# Reading a nanobody interface, side chain by side chain

The target is a Retrotransposon Copia-like N-terminal domain-containing protein from Boletales fungi, or possibly one domain of it. The site is a helix with both hydrophobic and acidic side chains, together with nearby loops.

Target sequence: MSPARDTSACQVLTGPNNFQIWKLRIISKLRREKVLRVVTGEELKPSPGKPTSSEDPEITWILKDEKAHGIIQDHISDALLMRTGDLTSSKELFDKLVSLHQTSNIASAFYSFQQLTKLSWDGT

Starting nanobody (VHH): QLQLVESGGGLVQAGGSMRLSCAASGTSDIFQMGWHRQAPGKQRELVAKIAYRYIGYDDSVKGRFTISRDNTKNTVYLQMNSLKVEDTAVYYCAATIRADLGRTYWGQGTQVTVSS

The predicted pose of the binder on its target:
């Protein structure tokens, strides 16, 4: 049997309606995968080391960035993937996705608040 | 085993251009490819490397050399423009694979000679 995939935490980003929850969930996933600091820029790409060293810190950083970039791409819509496909680093990708949704944050907050006031007893 | 075969070396006048190629074979998941050079009496030094979306160059070649990779052919190229006599060296292709990032695979080297 295939191992269970983590499909319950982070949904695909489709636009302003789910951006806020998506951002919280993708950050949580990137943190669990130990690549969040590459995405935030807190862990910078170091200078190249010797090519023969198993402890080359640039190679390790690039592997983390590759993983983070793939995780983010797996959780965005095809339309967003096509709009962002040329970006080099996971930080550039994440920052672009945030930038594309910043002007809709107030509208999304009002919409989410409106939906909360419509909650029913069935727990939705 | 991963095998690397360089081509494209030779004699060129200063100010000229030359393109090196390195074909990888052996059905390995290659993470990083690059070029090193060794001038007579000197240690082998990094020239350029490419891994994932990242490219790095030695300062002495920046703006004159361009590395590129064709993943469909497992081939890396080094385009060398505005060549100087100081670029004279044996140029070695290098690669690392994901299964063993601590090991570097080397080609046999190709001589590049830049005449004044």
């Amino acid at each position: 049997m295939s191992p269970a995939r983590d499909t319950s935490a982070c949904q695909v980003l489709t636009g302003p309606n789910n951006f806020q929850i998506w951002k919280l969930r993708i950050i949580s996933k990137l943190r669990r995968e130990k690549v969040l600091r590459v995405v935030t820029g807190e862990e910078l790409k170091p200078s190249p080391g010797k090519p023969t060293s198993s402890e080359d810190p640039e190679i390790t950083w690039i592997l983390k960035d590759e993983k983070a970039h793939g995780i983010i791409q797996d959780h965005i819509s095809d339309a967003l993937l096509m709009r962002t496909g040329d970006l080099t680093s996971s930080k550039e990708l994440f920052d672009k996705l945030v930038s594309l949704h910043q002007t809709s944050n107030i509208a999304s907050a009002f919409y989410s608040f409106q939906q909360l006031t419509k909650l029913s007893w069935d727990g939705t | 085993q991963l095998q690397l075969v360089e081509s494209g070396g030779g004699l060129v006048q200063a100010g000229g251009s030359m393109r090196l190629s390195c074909a990888a074979s052996g059905t390995s998941d290659i993470f990083q490819m690059g070029w090193h050079r060794q001038a007579p009496g000197k240690q082998r030094e990094l020239v350029a490397k490419i891994a994932y979306r990242y490219i790095g160059y030695d300062d002495s070649v920046k703006g004159r050399f361009t590395i590129s990779r064709d993943n469909t052919k497992n081939t890396v190229y080094l385009q060398m423009n505005s060549l100087k006599v100081e670029d004279t060296a044996v140029y070695y292709c290098a690669a690392t694979i994901r299964a063993d990032l601590g090991r570097t695979y080397w080609g046999q080297g190709t001589q590049v000679t830049v005449s004044s």

Every structure and outcome here is a computational prediction, and none has been measured. Each mutant is built on and compared with the working design, the best one so far. Numbering runs sequentially along each chain, with no antibody scheme.

## The helix face and its neighboring loops

After R98Y, the binder is predicted to bind more loosely. Its Arg98, in CDR3, forms a salt bridge with target Glu66, which a neutral tyrosine cannot do. The mutant has no reliable pose, so the lost charge is an inferred cause.

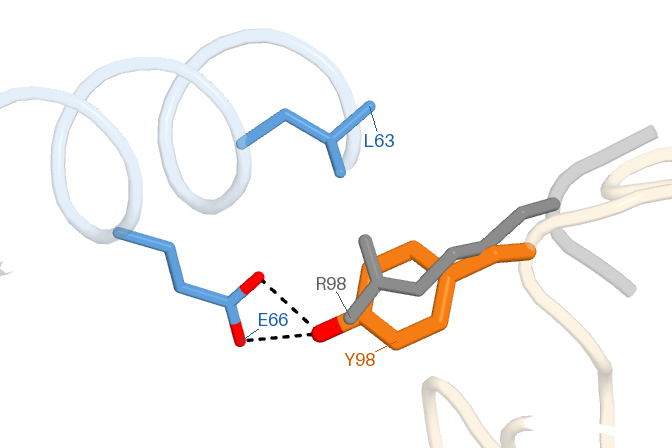
R98Y beside target Leu63 and Glu66, with the old side chain gray, the new one orange and target residues blue. The close-ups each come from a single predicted structure, whose polar contacts are dashed; some don't hold up in repeat predictions, and the text doesn't count them.

Predicted engagement of the target wanes sharply with Y52K/L101G. The binder's Tyr52, in CDR2, lies against target Ile62, Glu66 and His69 and hydrogen-bonds to that histidine, while Leu101 in CDR3 touches target Ile59. Both changes plausibly cost packing, but their effects cannot be separated.

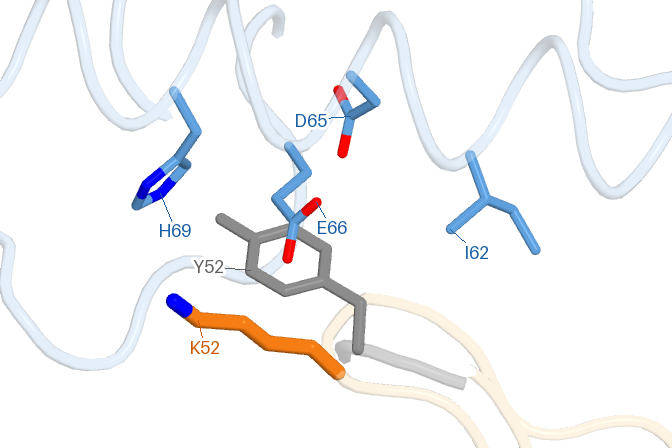
Y52K overlaid on the earlier pose, with target Ile62, Asp65, Glu66 and His69.

Consider Y52R: predicted affinity is far lower than the working design's. A positive charge might seem a good match for target Glu66, yet no convincing complex emerges. Flexible arginine probably cannot reproduce the fit of tyrosine's ring and hydroxyl.

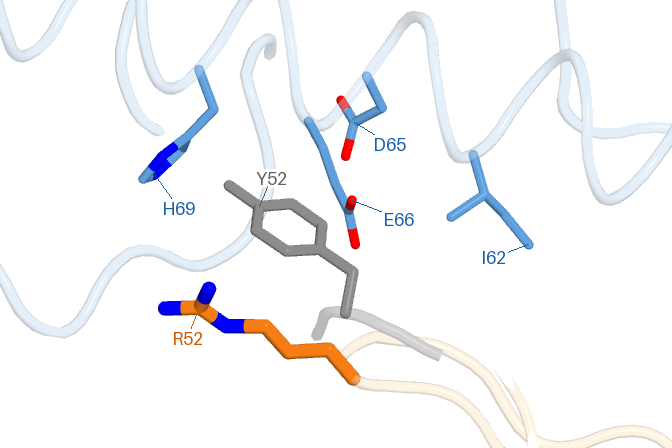
Y52R near target Ile62, Asp65, Glu66 and His69.

F31W/R53N greatly weakens predicted affinity. The binder's Phe31, in CDR1, rests on a hydrophobic patch of target Ile59, Ile62 and Leu63. Its Arg53, in CDR2, hydrogen-bonds to the backbone of target Leu87 and leans on Thr88. Tryptophan may be too bulky, asparagine too short, or both.

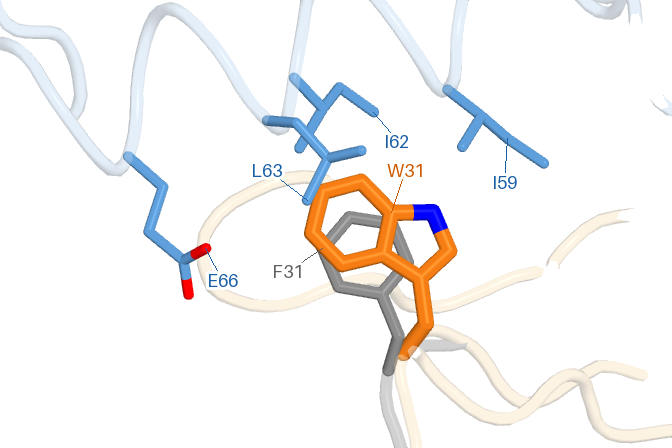
F31W overlaid on the earlier pose, with target Ile59, Ile62, Leu63 and Glu66.

With Y54V, computed affinity falls steeply. The binder's Tyr54, in CDR2, nestles among target Lys45, Trp61, Ile62 and Asp65, hydrogen-bonding to the aspartate. Valine has no hydroxyl and is probably too small to span that surface.

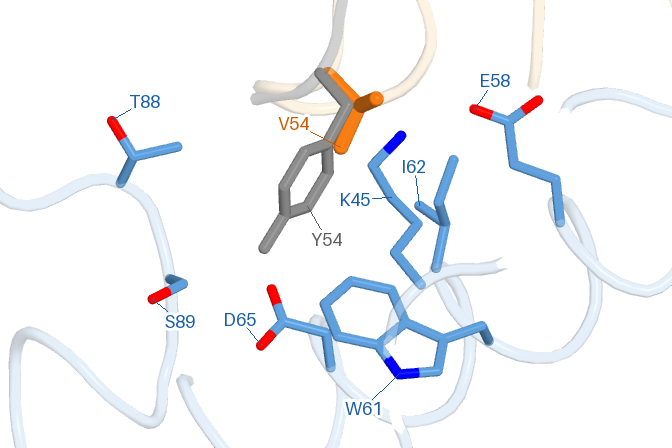
Y54V overlaid on the earlier pose, with target Lys45, Trp61, Ile62 and Asp65.

## The CDR3 edge

The T104Q mutant is predicted to bind more tightly than the working design. Thr104 in CDR3 has no lasting contact with the target, whereas the longer glutamine just grazes target Pro51. So faint a contact hardly explains the gain. Gln104 joins the working design.

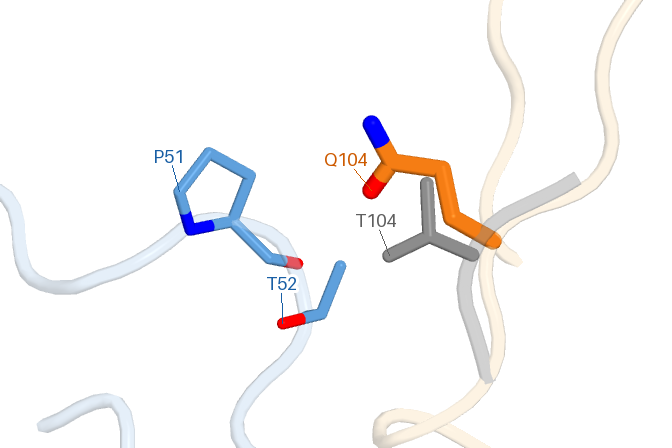
T104Q near target Pro51 and Thr52.

After R98Y, now alongside Gln104, the binder is expected to bind far more loosely. The change again gives up the salt bridge to target Glu66. A loss in both backgrounds supports the idea that this charge pair matters.

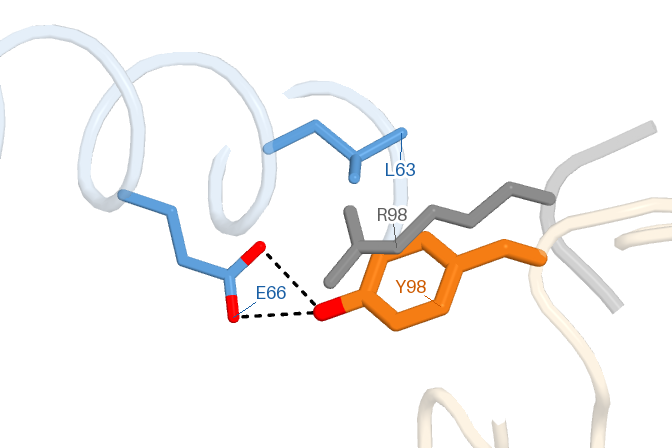
R98Y beside target Leu63 and Glu66.

## CDR1 and CDR2 along the helix

Modelled engagement drops sharply with Y54Q. In the working design, Tyr54 keeps its earlier partners and also reaches target Thr88. Glutamine can form hydrogen bonds but fares badly as valine does, suggesting that the broad ring is important.

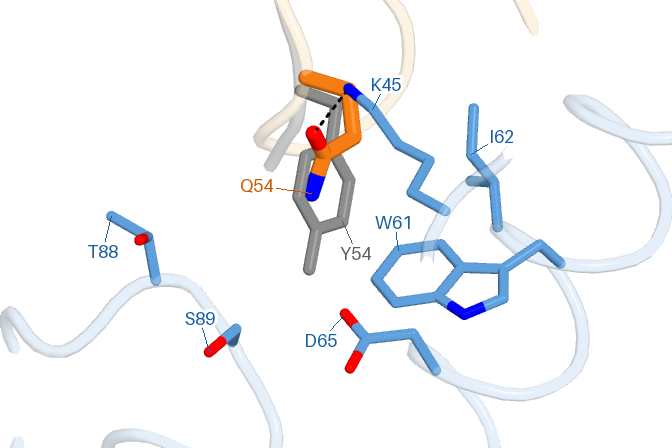
Y54Q among target Lys45, Trp61, Ile62, Asp65 and Thr88.

Take F31Y/K49L: expected affinity is much lower. Tyrosine adds a hydroxyl where the binder's Phe31 meets the hydrophobic patch, and leucine removes the salt bridge from Lys49 in CDR2 to target Glu58. Either could be responsible, and the mutant cannot be placed well enough to tell.

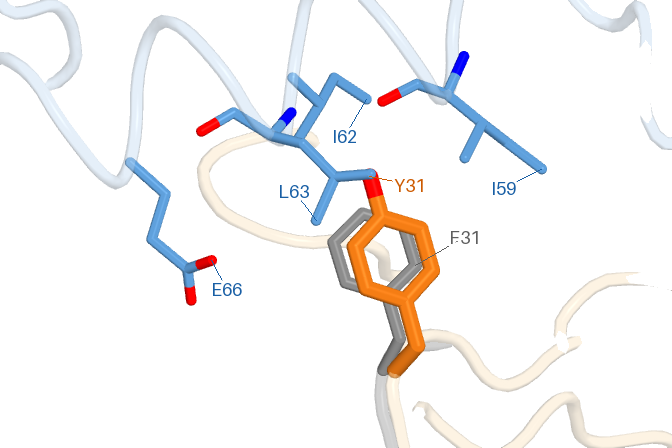
F31Y overlaid on the earlier pose, with target Ile59, Ile62, Leu63 and Glu66.

Y52H severely weakens computed affinity. Here the binder's Tyr52 sits against target Glu66 and His69, still hydrogen-bonding to the latter. Histidine is aromatic but smaller and more polar, so a ring alone seems insufficient without tyrosine's reach.

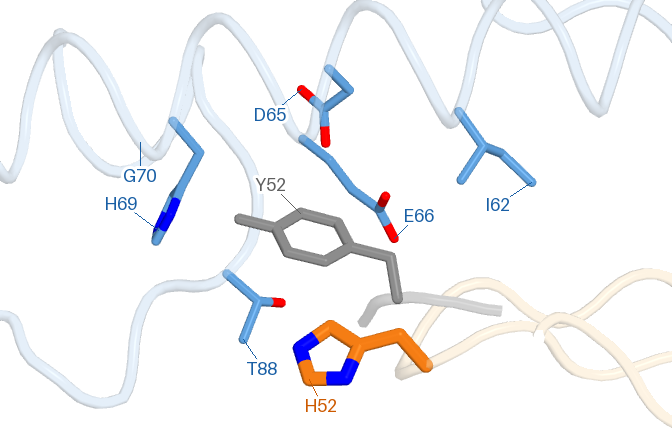
Y52H near target Ile62, Asp65, Glu66, His69 and Thr88.

With R53N/Y54E, predicted affinity plunges. The binder's Arg53 now hydrogen-bonds to the backbone of target Gly85 and Leu87, which asparagine may not reach. Glutamate replaces the binder's Tyr54 ring with a negative charge that target Asp65 could repel. Neither change is isolated here.

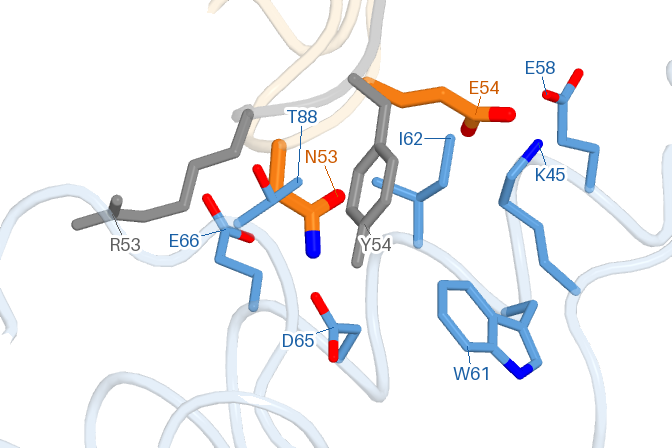
R53N/Y54E overlaid on the earlier pose, with target Lys45, Trp61, Ile62, Asp65 and Thr88.

## The acidic patch and the target's Thr88 loop

K49R/R53I gives a binder predicted to be tighter than the working design. Arg49 keeps lysine's salt bridge to target Glu58, adds one to Asp56 and lies against Ile59, as suits its longer reach and broad charged tip. The binder's Ile53 trades arginine's backbone hydrogen bonds for packing along target Leu87, Thr88 and Ser89.

Nearby, the binder's Tyr52 gains contact with target Asp65 and a hydrogen bond to the Thr88 backbone, while its Tyr54 loses touch with that threonine. The gain belongs to the pair of changes, and both are carried forward.

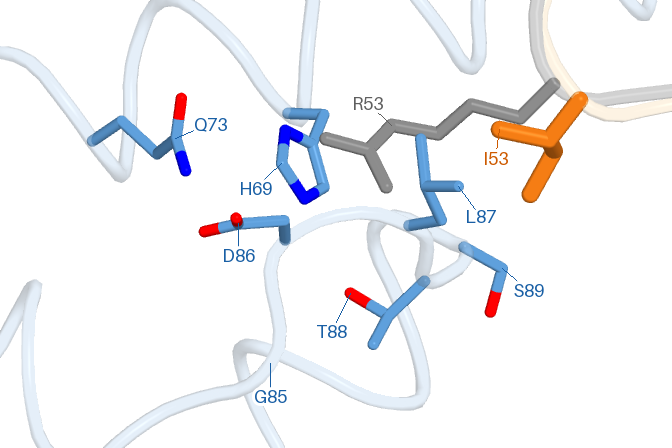
R53I beside target Gly85, Asp86, Leu87, Thr88 and Ser89.

After R49K/Y52A, the binder is predicted to bind much more loosely. Restoring lysine may forfeit arginine's contacts with target Asp56 and Ile59. Alanine removes the tyrosine that links the target's helix to its Thr88 loop. With no dependable pose, both explanations remain open.

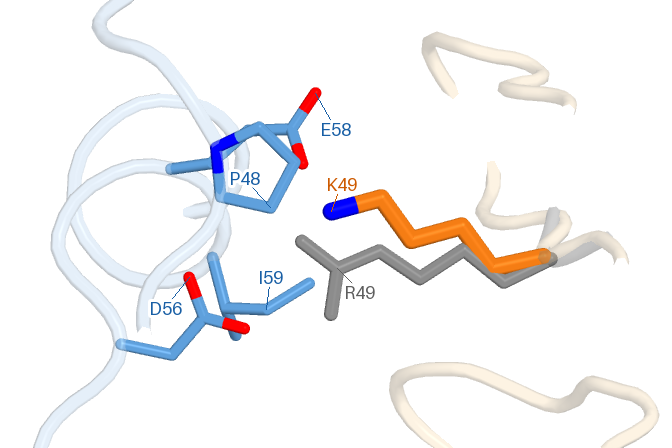
R49K overlaid on the earlier pose, with target Pro48, Asp56, Glu58 and Ile59.

Predicted engagement fades greatly with I53T. Threonine is branched like isoleucine but smaller and polar, and it keeps target Thr88 while losing Leu87 and Ser89. The binder's Tyr52 also loses target His69. A new contact from binder Leu101 to target Leu63 apparently does not compensate.

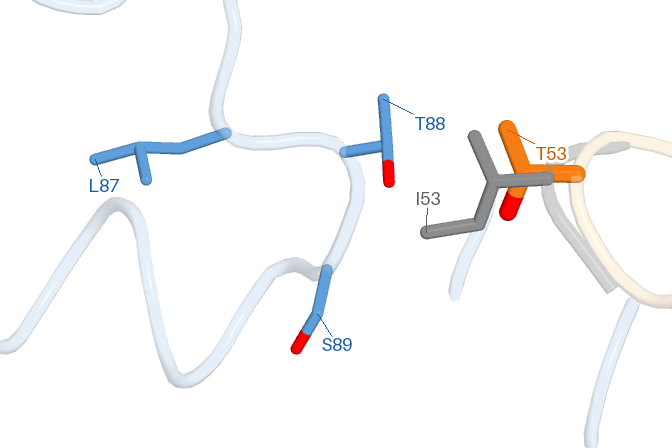
I53T beside target Leu87, Thr88 and Ser89.

Consider I53L: computed affinity is far below the working design's. Leucine keeps target Leu87 and Thr88 but misses Ser89. The binder's Tyr52 loses its hydrogen bond to the target backbone, although its Leu101 again picks up target Leu63. Leucine and isoleucine differ only in where they branch, so shape appears to matter as well as hydrophobicity.

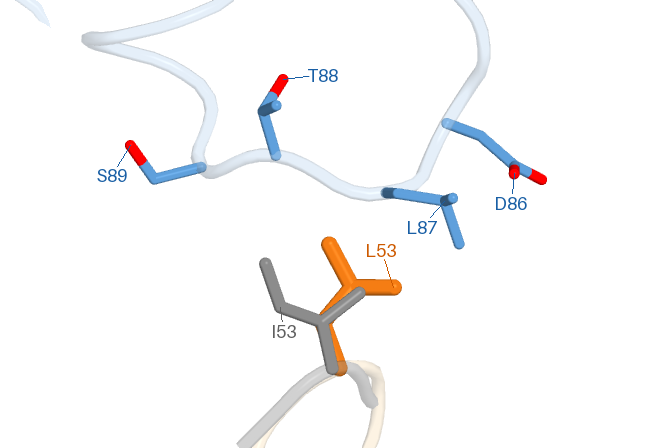
I53L beside target Asp86, Leu87, Thr88 and Ser89.

## Around the start of the helix

F31Q/Q32F weakens predicted affinity by a wide margin. In CDR1, Phe31 covers target Ile59, Ile62 and Leu63, while the binder's Gln32 touches only Ile59. The swap puts a polar group on the hydrophobic patch, and a ring one position along presumably cannot stand in.

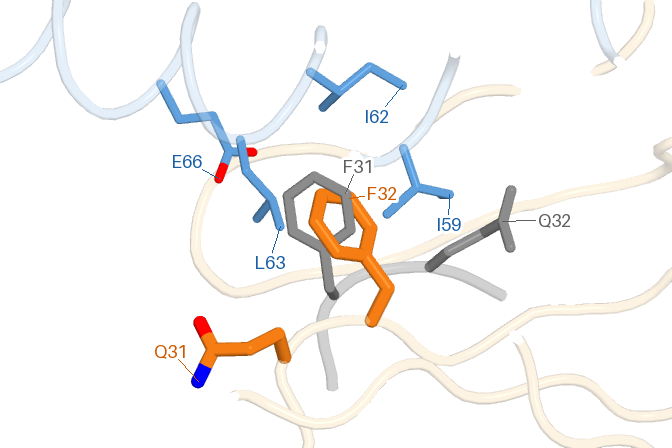
F31Q/Q32F near target Ile59, Ile62, Leu63 and Glu66.

With G56T, modelled affinity rises. Gly56 in CDR2 has no side chain and no consistent target contact. Threonine reaches target Pro48 and Glu58 and hydrogen-bonds to the glutamate, so its methyl and hydroxyl seem well matched to this mixed surface.

Elsewhere, the binder's framework residues His36 and Leu46 gain contacts with target Pro51 and Pro48, respectively, and its Leu101 meets target Leu63. Thr56 is kept.

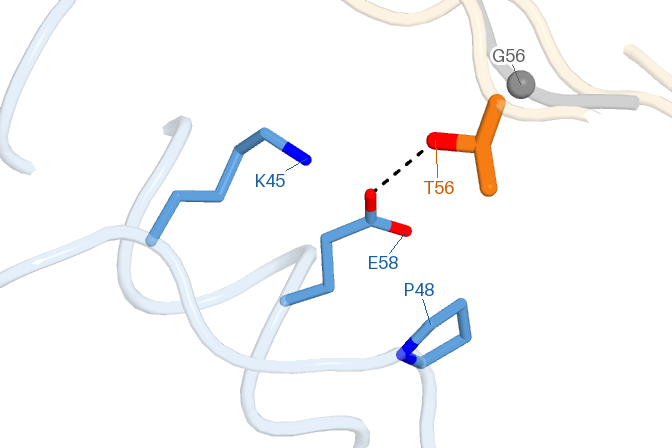
G56T near target Lys45, Pro48 and Glu58.

## The whole interface

The best design overall carries K49R/R53I/G56T/T104Q. It is predicted to bind far better than the start, with moderate confidence in the modelled interface.

Final sequence: QLQLVESGGGLVQAGGSMRLSCAASGTSDIFQMGWHRQAPGKQRELVARIAYIYITYDDSVKGRFTISRDNTKNTVYLQMNSLKVEDTAVYYCAATIRADLGRQYWGQGTQVTVSS

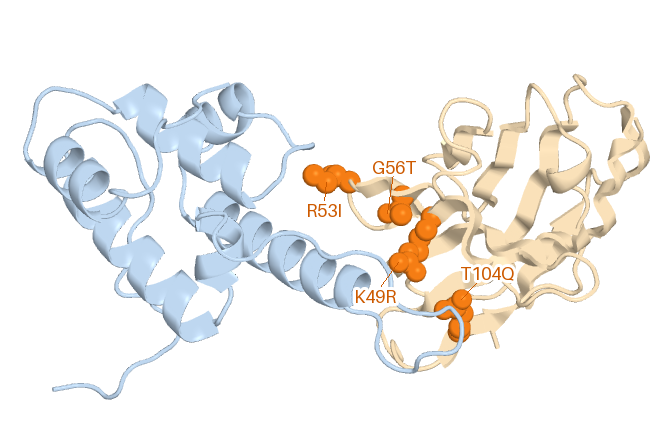
The final complex, with the target pale blue, the binder pale orange and side chains that differ from the start as orange spheres.

The predictions favor an aromatic core against the target helix: binder Phe31 on the hydrophobic patch, with Tyr52 and Tyr54 supplying both rings and hydrogen bonds. Positive charges flank it, with binder Arg49 facing target Asp56 and Glu58, and binder Arg98 facing target Glu66.

At the edges, they favor isoleucine at binder position 53 against the target's Thr88 loop, and threonine at 56 as a small hydrogen-bond donor to target Glu58. Binder Gln104 also helps, for unclear reasons.

They argue against replacing either tyrosine, trading Arg98 for tyrosine, or treating leucine or threonine as equivalent to Ile53. Phe31 also looks worth keeping, though it is only ever changed alongside another residue.